The target is a YdhG-like domain-containing protein from Bacteroidota, possibly represented here by a single domain. Its binding site joins two helical segments with neighbouring loops and part of a strand.

Target sequence: MKTFKDVDEYINIFLSEGQESLKEMRSVITKLLVVPGESISYEMPAYNINGRPLLYFASFKNHIGFYALPSAHAEFYKGLAKYKKGKGSVQFPLAERLPLELISKIVKFRVTKIL

Starting nanobody (VHH) sequence: EVQLVESGGGVVQPGGSLRLSCAASGFTSSIAFMYWYRQAAGIERELIASIIKNRYTGYVKSVKGRFTISRDNSENTMYLQMNSLRAEDTGLYYCATDSADSVGSEEDLHWGQGTLVTVSS

Co-folded model of the target and the binder:
């Protein structure tokens, strides 16, 4: 099983378009927390606040998988309606611009629920 | 109308301390996200510290250990305690907030007008 030392190493394995999308996702979090609890968990970028899980994201061939807890996905169900969904996750196509404003609102919601 | 007013800036010697305040008024809902930014001459404004619901603080490396962000929830006032000041800390210091109930893409941060900090011998 391949593991990554950190999120920088994870991002570096992808092609430039995937790298840019991953960096945008990471930036949403750092603009709120300055220095988030960032690590690799389940072979993907993982974020925590005060030791509690915040979110995960991962790049796949054609999309970014965004994993926030089910309550966050339910709260923003209307804004997420056009995207494919899985258990606790939503898929953002790499062929489209990431909905960074919506992602930011979801992250803010998660942060306020944890704190 | 939402207003943020910074105060507490001044002239101080290297190694000295200052305490900045940011008084927030005109809000119809609680403020969850508050920030300090600074801007040195000729440089873009930089985020240096964040405080969220008085339960989380984050600092950039250049100020961590020297600056402490805090908040008084009863007065909607945020503070920045600045210790061990250095010449490179000279600049305009701005407080900013992001409303938890803002849903529009055009509702960026609310900004104060800034308070000047000068560190010189």
């Amino acid at each position: 099983m391949k593991t990554f030392k950190d999120v920088d190493e994870y991002i570096n394995i992808f092609l430039s378009e995937g790298q840019e999308s991953l960096k945008e996702m990471r930036s949403v979090i750092t603009k709120l927390l300055v220095v988030p609890g960032e690590s690799i968990s389940y072979e993907m970028p993982a974020y925590n606040i005060n030791g509690r899980p915040l979110l995960y994201f991962a790049s796949f061939k054609n999309h970014i998988g965004f994993y926030a807890l089910p309550s966050a996905h339910a709260e923003f169900y209307k804004g997420l309606a056009k995207y494919k969904k899985g258990k606790g996750s939503v898929q953002f196509p790499l062929a489209e611009r990431l909905p960074l404003e919506l992602i930011s609102k979801i992250v803010k919601f998660r942060v306020t629920k944890i704190l | 109308e939402v207003q943020l007013v910074e105060s507490g800036g001044g002239v101080v010697q290297p190694g000295g301390s200052l305490r900045l305040s940011c008084a927030a008024s005109g809000f119809t809902s609680s403020i969850a996200f508050m920030y300090w930014y600074r801007q040195a001459a000729g440089i873009e404004r930089e985020l240096i510290a964040s405080i969220i619901k008085n339960r989380y603080t984050g600092y950039v490396k250049s100020v961590k250990g020297r600056f402490t962000i805090s908040r008084d929830n009863s007065e909607n006032t945020m503070y920045l305690q600045m210790n061990s000041l250095r010449a490179e800390d000279t600049g305009l210091y701005y407080c900013a907030t992001d409303s938890a109930d803002s849903v529009g893409s055009e509702e960026d941060l609310h900004w104060g007008q800034g308070t000047l900090v000068t560190v010189s011998s």

Numbering is sequential along each chain and follows no antibody scheme. The site's helices carry T30 to L33 and a face running from E101 to T112, its loops supply V34 to P36, N50 and L115, and its strand contributes I49. The binder's CDR2 gathers around target L115, its framework residues L47 and V60 meet target V34, and its F33 and D98 engage target K108. All structures and outcomes described here are computed predictions, untested by experiment. Each variant is compared with its parent, the best design up to that point.

G104L replaces a CDR3 glycine that grazes target E101 and K105. When it is applied, predicted binding stays about the same, and the parent is kept. The leucine only brushes target K108, apparently burying too little surface to matter.

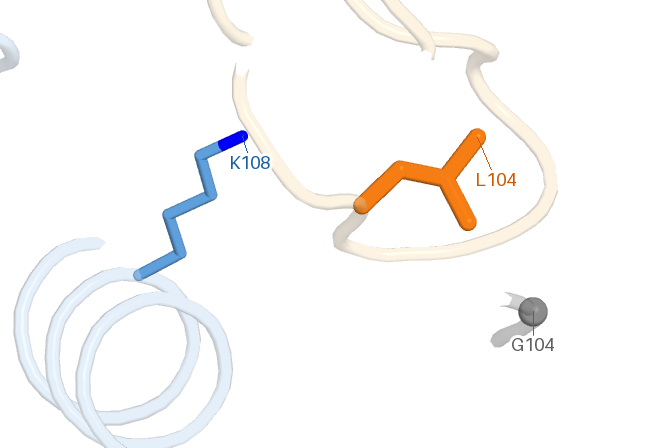
G104L beside target K108, with the old binder laid onto the new pose, the old residue gray, the new one orange and target residues blue. Dashes in these pictures mark polar contacts in a single prediction; the text goes by what most predictions agree on, which may be fewer bonds.

R55F+Y56W alters CDR2. Binder R55 hydrogen-bonds to target N50 and L115, while Y56 hydrogen-bonds to the target backbone at L33 and V35 and rests against L33, I49 and L115. Once the pair is introduced, the nanobody is expected to bind far more weakly. It cannot be placed reliably, so the loss of polar groups is only a plausible cause.

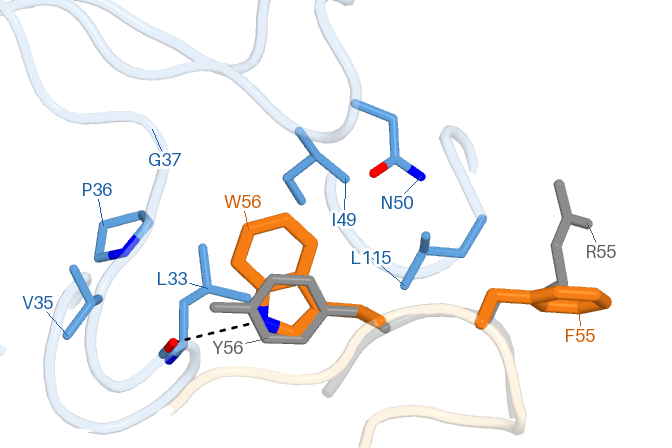
R55F+Y56W with target L33, V35, P36, G37, I49, N50 and L115.

S102G+V103A shrinks two CDR3 residues that lightly touch target K105 and, for V103, also E101. Introducing it is predicted to raise binding, and this variant becomes the parent. The G102 backbone now hydrogen-bonds to target K108, while A103 lies against target E101 and makes a backbone hydrogen bond to S104. Smaller side chains probably let the loop's main chain approach the helix.

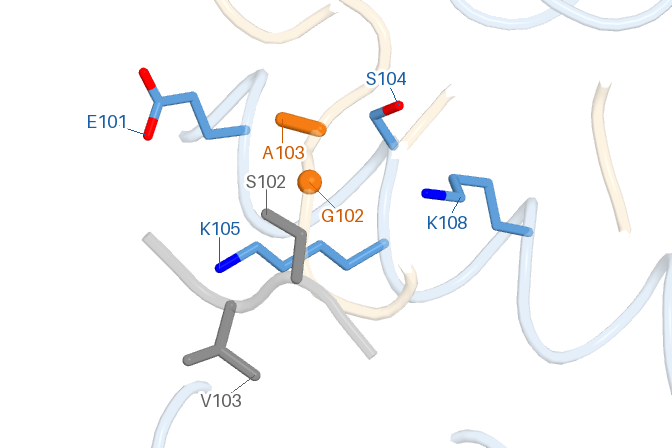
S102G+V103A with target E101, S104, K105 and K108, the old binder laid onto the new pose.

Y56H+G58A changes the hydrogen-bonding tyrosine and a CDR2 glycine that skims target L33 and V34. Predicted affinity is severely compromised. H56 retains contact with target I49 and L115 and bonds to N50, and A58 meets target V34, but the bonds to the L33 and V35 backbone disappear, as does binder L47's contact with target K31. The shorter histidine seems unable to span both patches, although A58 may share the cost.

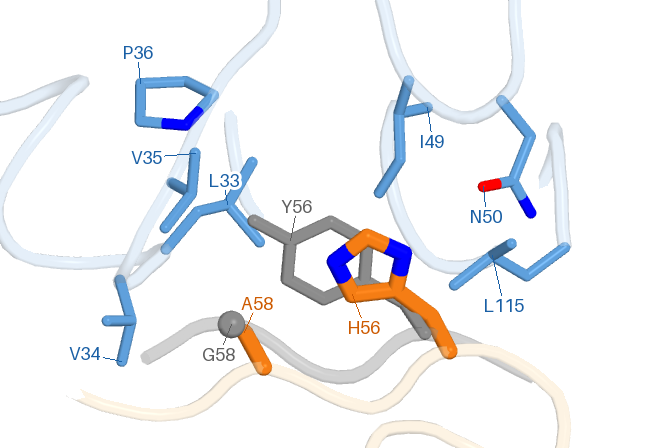
Y56H+G58A with target L33 to P36, I49, N50 and L115.

In K53E+G104N, the original CDR2 lysine bonds to the target's T112 backbone and leans on L115, while G104 grazes target S104. With both mutations in place, the modelled binder underperforms the parent. N104 gains hydrogen bonds to target K31 and S104 and contact with L32, but E53 scarcely reaches T112, and binder R55 loses its bond to target N50. The CDR2 losses may outweigh the CDR3 gains.

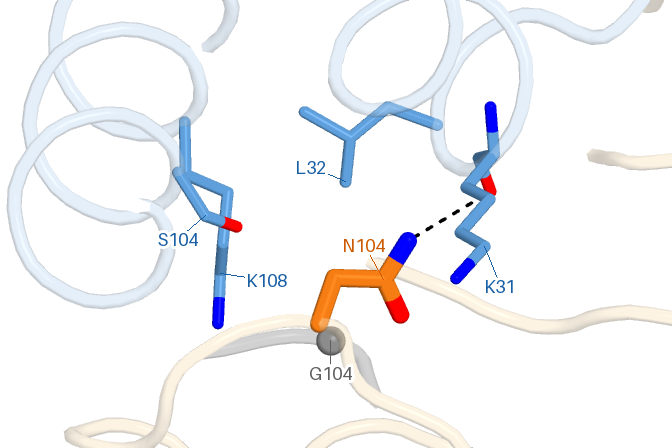
G104N with target K31, L32, S104 and K108.

S50V replaces a CDR2 serine in marginal contact with target L32, L33 and V34. According to the prediction, it likely diminishes binding greatly. No dependable complex emerges. A branched, nonpolar valine may fit poorly where a small hydroxyl group lies near the target backbone.

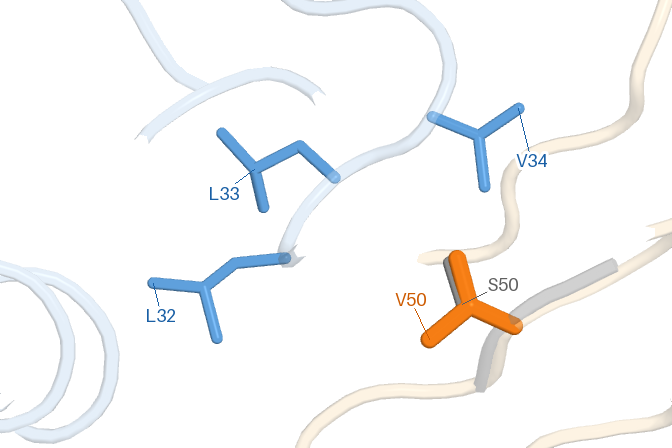
S50V laid onto the earlier design's pose, with target L32, L33 and V34.

Y59I exchanges a CDR2 tyrosine at the fringe of target V34 and V35. When it is applied, modelled binding strengthens, and the mutation is carried forward. Isoleucine touches the same residues just as lightly, so the contacts do not explain the gain.

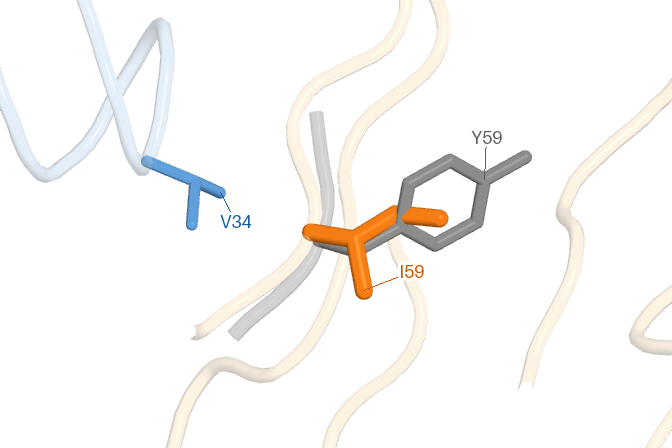
Y59I beside target V34.

K53P removes the lysine that engages target T112 and L115. Once it is introduced, the design is predicted to be a far weaker binder. Proline makes no lasting contact, binder I52, Y56 and D98 lose packing against target V111, L115 and K108 respectively, and binder E107 approaches the like-charged target E101. Such widespread changes suggest that proline distorts CDR2.

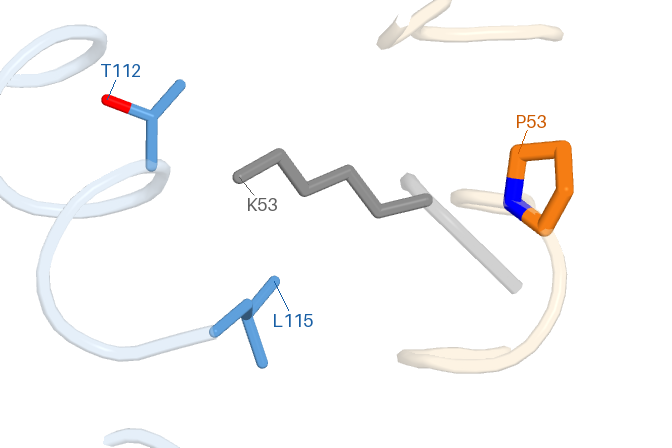
K53P with target T112 and L115.

Y35S+G58Y changes a CDR1 tyrosine resting on target L32 and the glycine beside target L33 and V34. Introducing it is expected to lower binding sharply. The binder finds no well-defined placement, perhaps because serine uncovers L32, because tyrosine crowds position 58, or both.

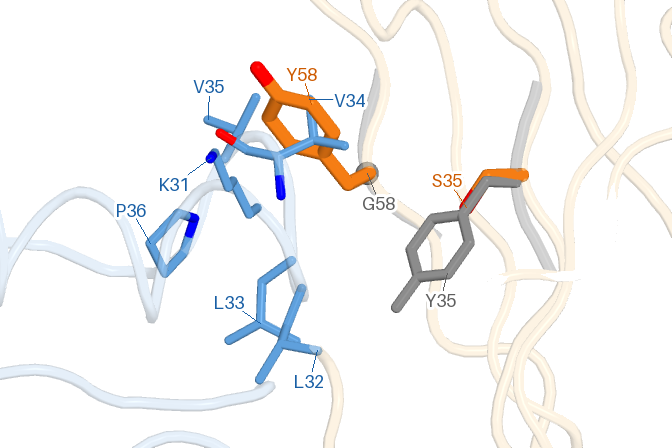
Y35S+G58Y laid onto the earlier design's pose, with target K31 to P36.

I59V+A103G trims the isoleucine near target V34 and V35 and the alanine engaging target E101 and S104. Computed affinity is compromised. V59 keeps the same faint contacts, whereas G103 loses the packing and hydrogen bond and merely skims the helix. A run of three glycines may leave CDR3 too flexible, though the valine could also contribute.

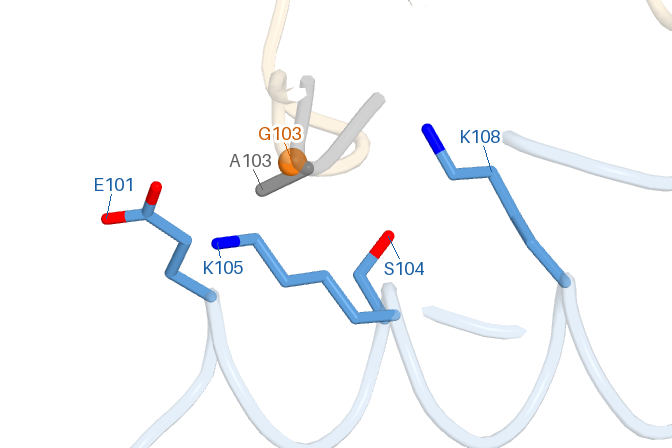
A103G with target E101, S104, K105 and K108.

G58A+I59D alters two neighbours that lightly contact the target between L33 and V35. With it in place, the binder is predicted to fall behind the parent. A58 settles against target V34, and D59 remains peripheral. A charge beside two valines may be unfavourable, or position 58 may need glycine's backbone freedom.

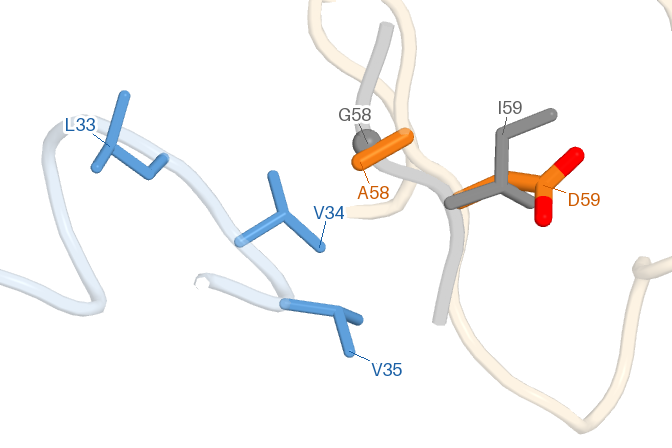
G58A+I59D with target L33, V34 and V35.

S105T+D108S modifies CDR3, where S105 has no persistent target contact and D108 sits near the negatively charged target E101. The prediction is that it likely enhances binding, and the variant becomes the parent. T105 brushes E101, S108 makes no stable contact, and binder D98 loses its packing against target K108 while keeping their salt bridge. Relief of charge repulsion is a reasonable explanation, although neither mutation is tested alone.

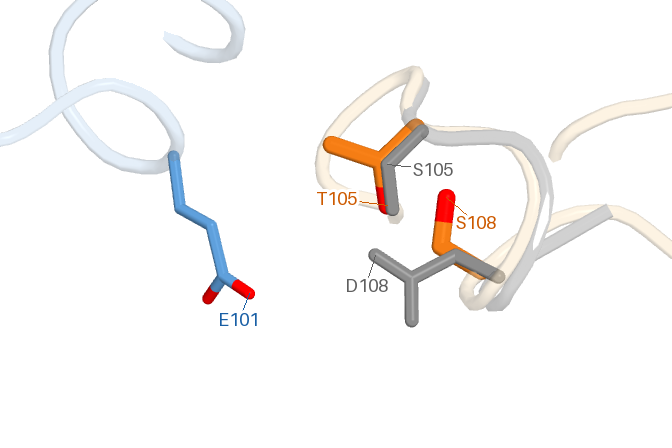
S105T+D108S near target E101.

F33T replaces a CDR1 ring lying against target K108 and V111. When it is applied, binding is expected to weaken. T33 contacts target L32 instead, as does binder I52, and a hydrogen bond from binder S50 shifts from the target's L33 backbone to that of L32. Binder A100 gains a bond to K108, but K53 and R55 lose contacts with target L115 and N50 respectively. The ring probably helps keep the interface in register.

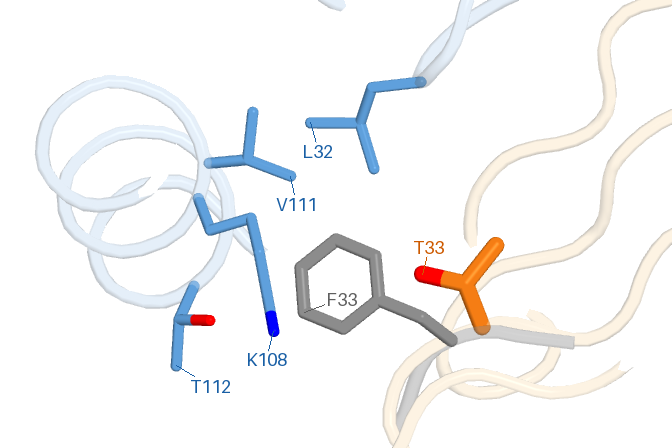
F33T with target L32, K108, V111 and T112.

Y56I+D98E changes the tyrosine bonded to target L33 and V35 and the CDR3 aspartate paired with target K108. Once it is introduced, the nanobody becomes a much weaker binder in the prediction. No reliable arrangement is found. Glutamate keeps the charge but adds length, and isoleucine lacks the hydroxyl, so either could be responsible.

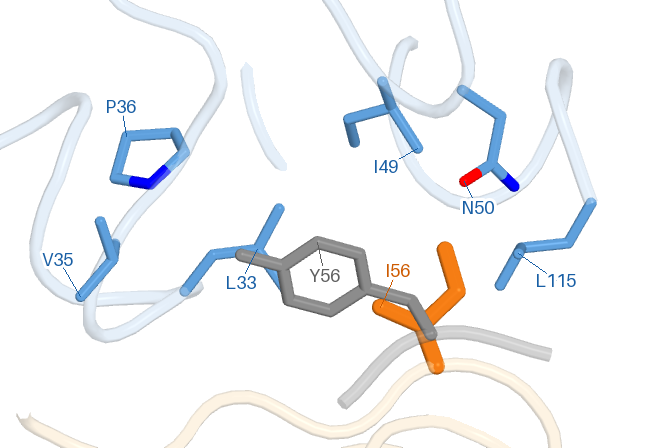
Y56I with target L33, V35, P36, I49, N50 and L115.

Y56V+D98W replaces the same backbone-bonding tyrosine and salt-bridging aspartate. Introducing it lowers predicted binding drastically. The complex is again uncertain, but valine cannot reproduce the tyrosine's hydrogen bonds, nor can bulky, neutral tryptophan form a salt bridge.

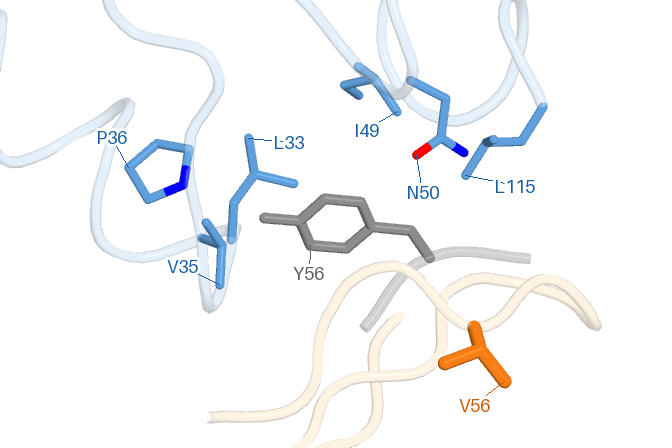
Y56V with target L33, V35, P36, I49, N50 and L115.

Y35N+D98N substitutes the tyrosine on target L32 and the aspartate facing target K108. Modelled affinity is heavily compromised. N35 hydrogen-bonds to the L32 backbone, and N98 touches and hydrogen-bonds to K108 without charge pairing. Binder L47 and S50 move against target L33, the S50 hydrogen bond shifts to target V34, and binder Y56 loses its bonds to the target backbone. The new contacts seem a poor exchange for those lost.

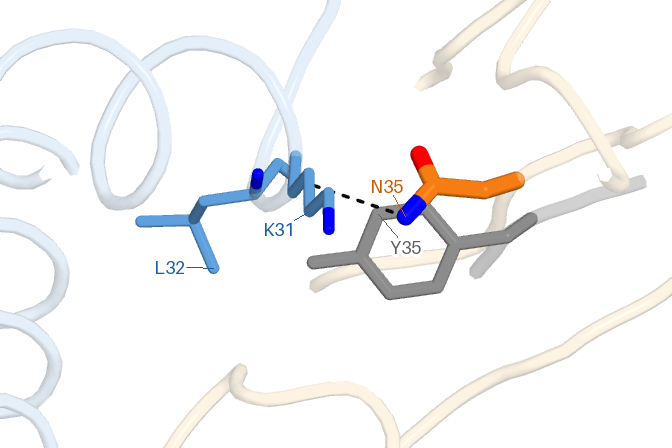
Y35N with target K31 and L32.

The best design overall carries S102G+V103A, Y59I and S105T+D108S. It is predicted to bind far better than the starting nanobody, and its interface is modelled with confidence.

Final sequence: EVQLVESGGGVVQPGGSLRLSCAASGFTSSIAFMYWYRQAAGIERELIASIIKNRYTGIVKSVKGRFTISRDNSENTMYLQMNSLRAEDTGLYYCATDSADGAGTEESLHWGQGTLVTVSS

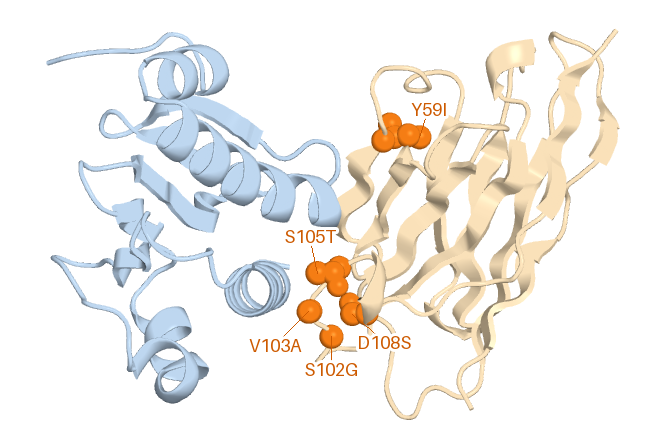
The final complex, with the target pale blue, the binder pale orange and side chains that differ from the start as orange spheres.

The predictions favour a binder that covers the target's hydrophobic residues while hydrogen-bonding to its exposed backbone. In CDR2, this means a small polar serine at 50, a hydrophobic isoleucine at 52, long side chains at K53 and R55 against target L115, and a tyrosine at 56 that both packs and bonds. Aromatic binder residues F33 and Y35 cover target K108, V111 and L32, aliphatic L47 and V60 flank target V34, and acidic D98 pairs with K108. Support for Y35, R55, Y56 and D98 comes only from their contacts and from paired mutations.

Predicted gains lie around this core, with isoleucine at binder position 59, glycine and alanine at 102 and 103 against the helix, and neutral residues at 105 and 108. The predictions disfavour valine at 50, proline at 53 and threonine at 33, along with every tested combination that replaces G58, Y56 or D98, and they suggest keeping acidic side chains away from target E101.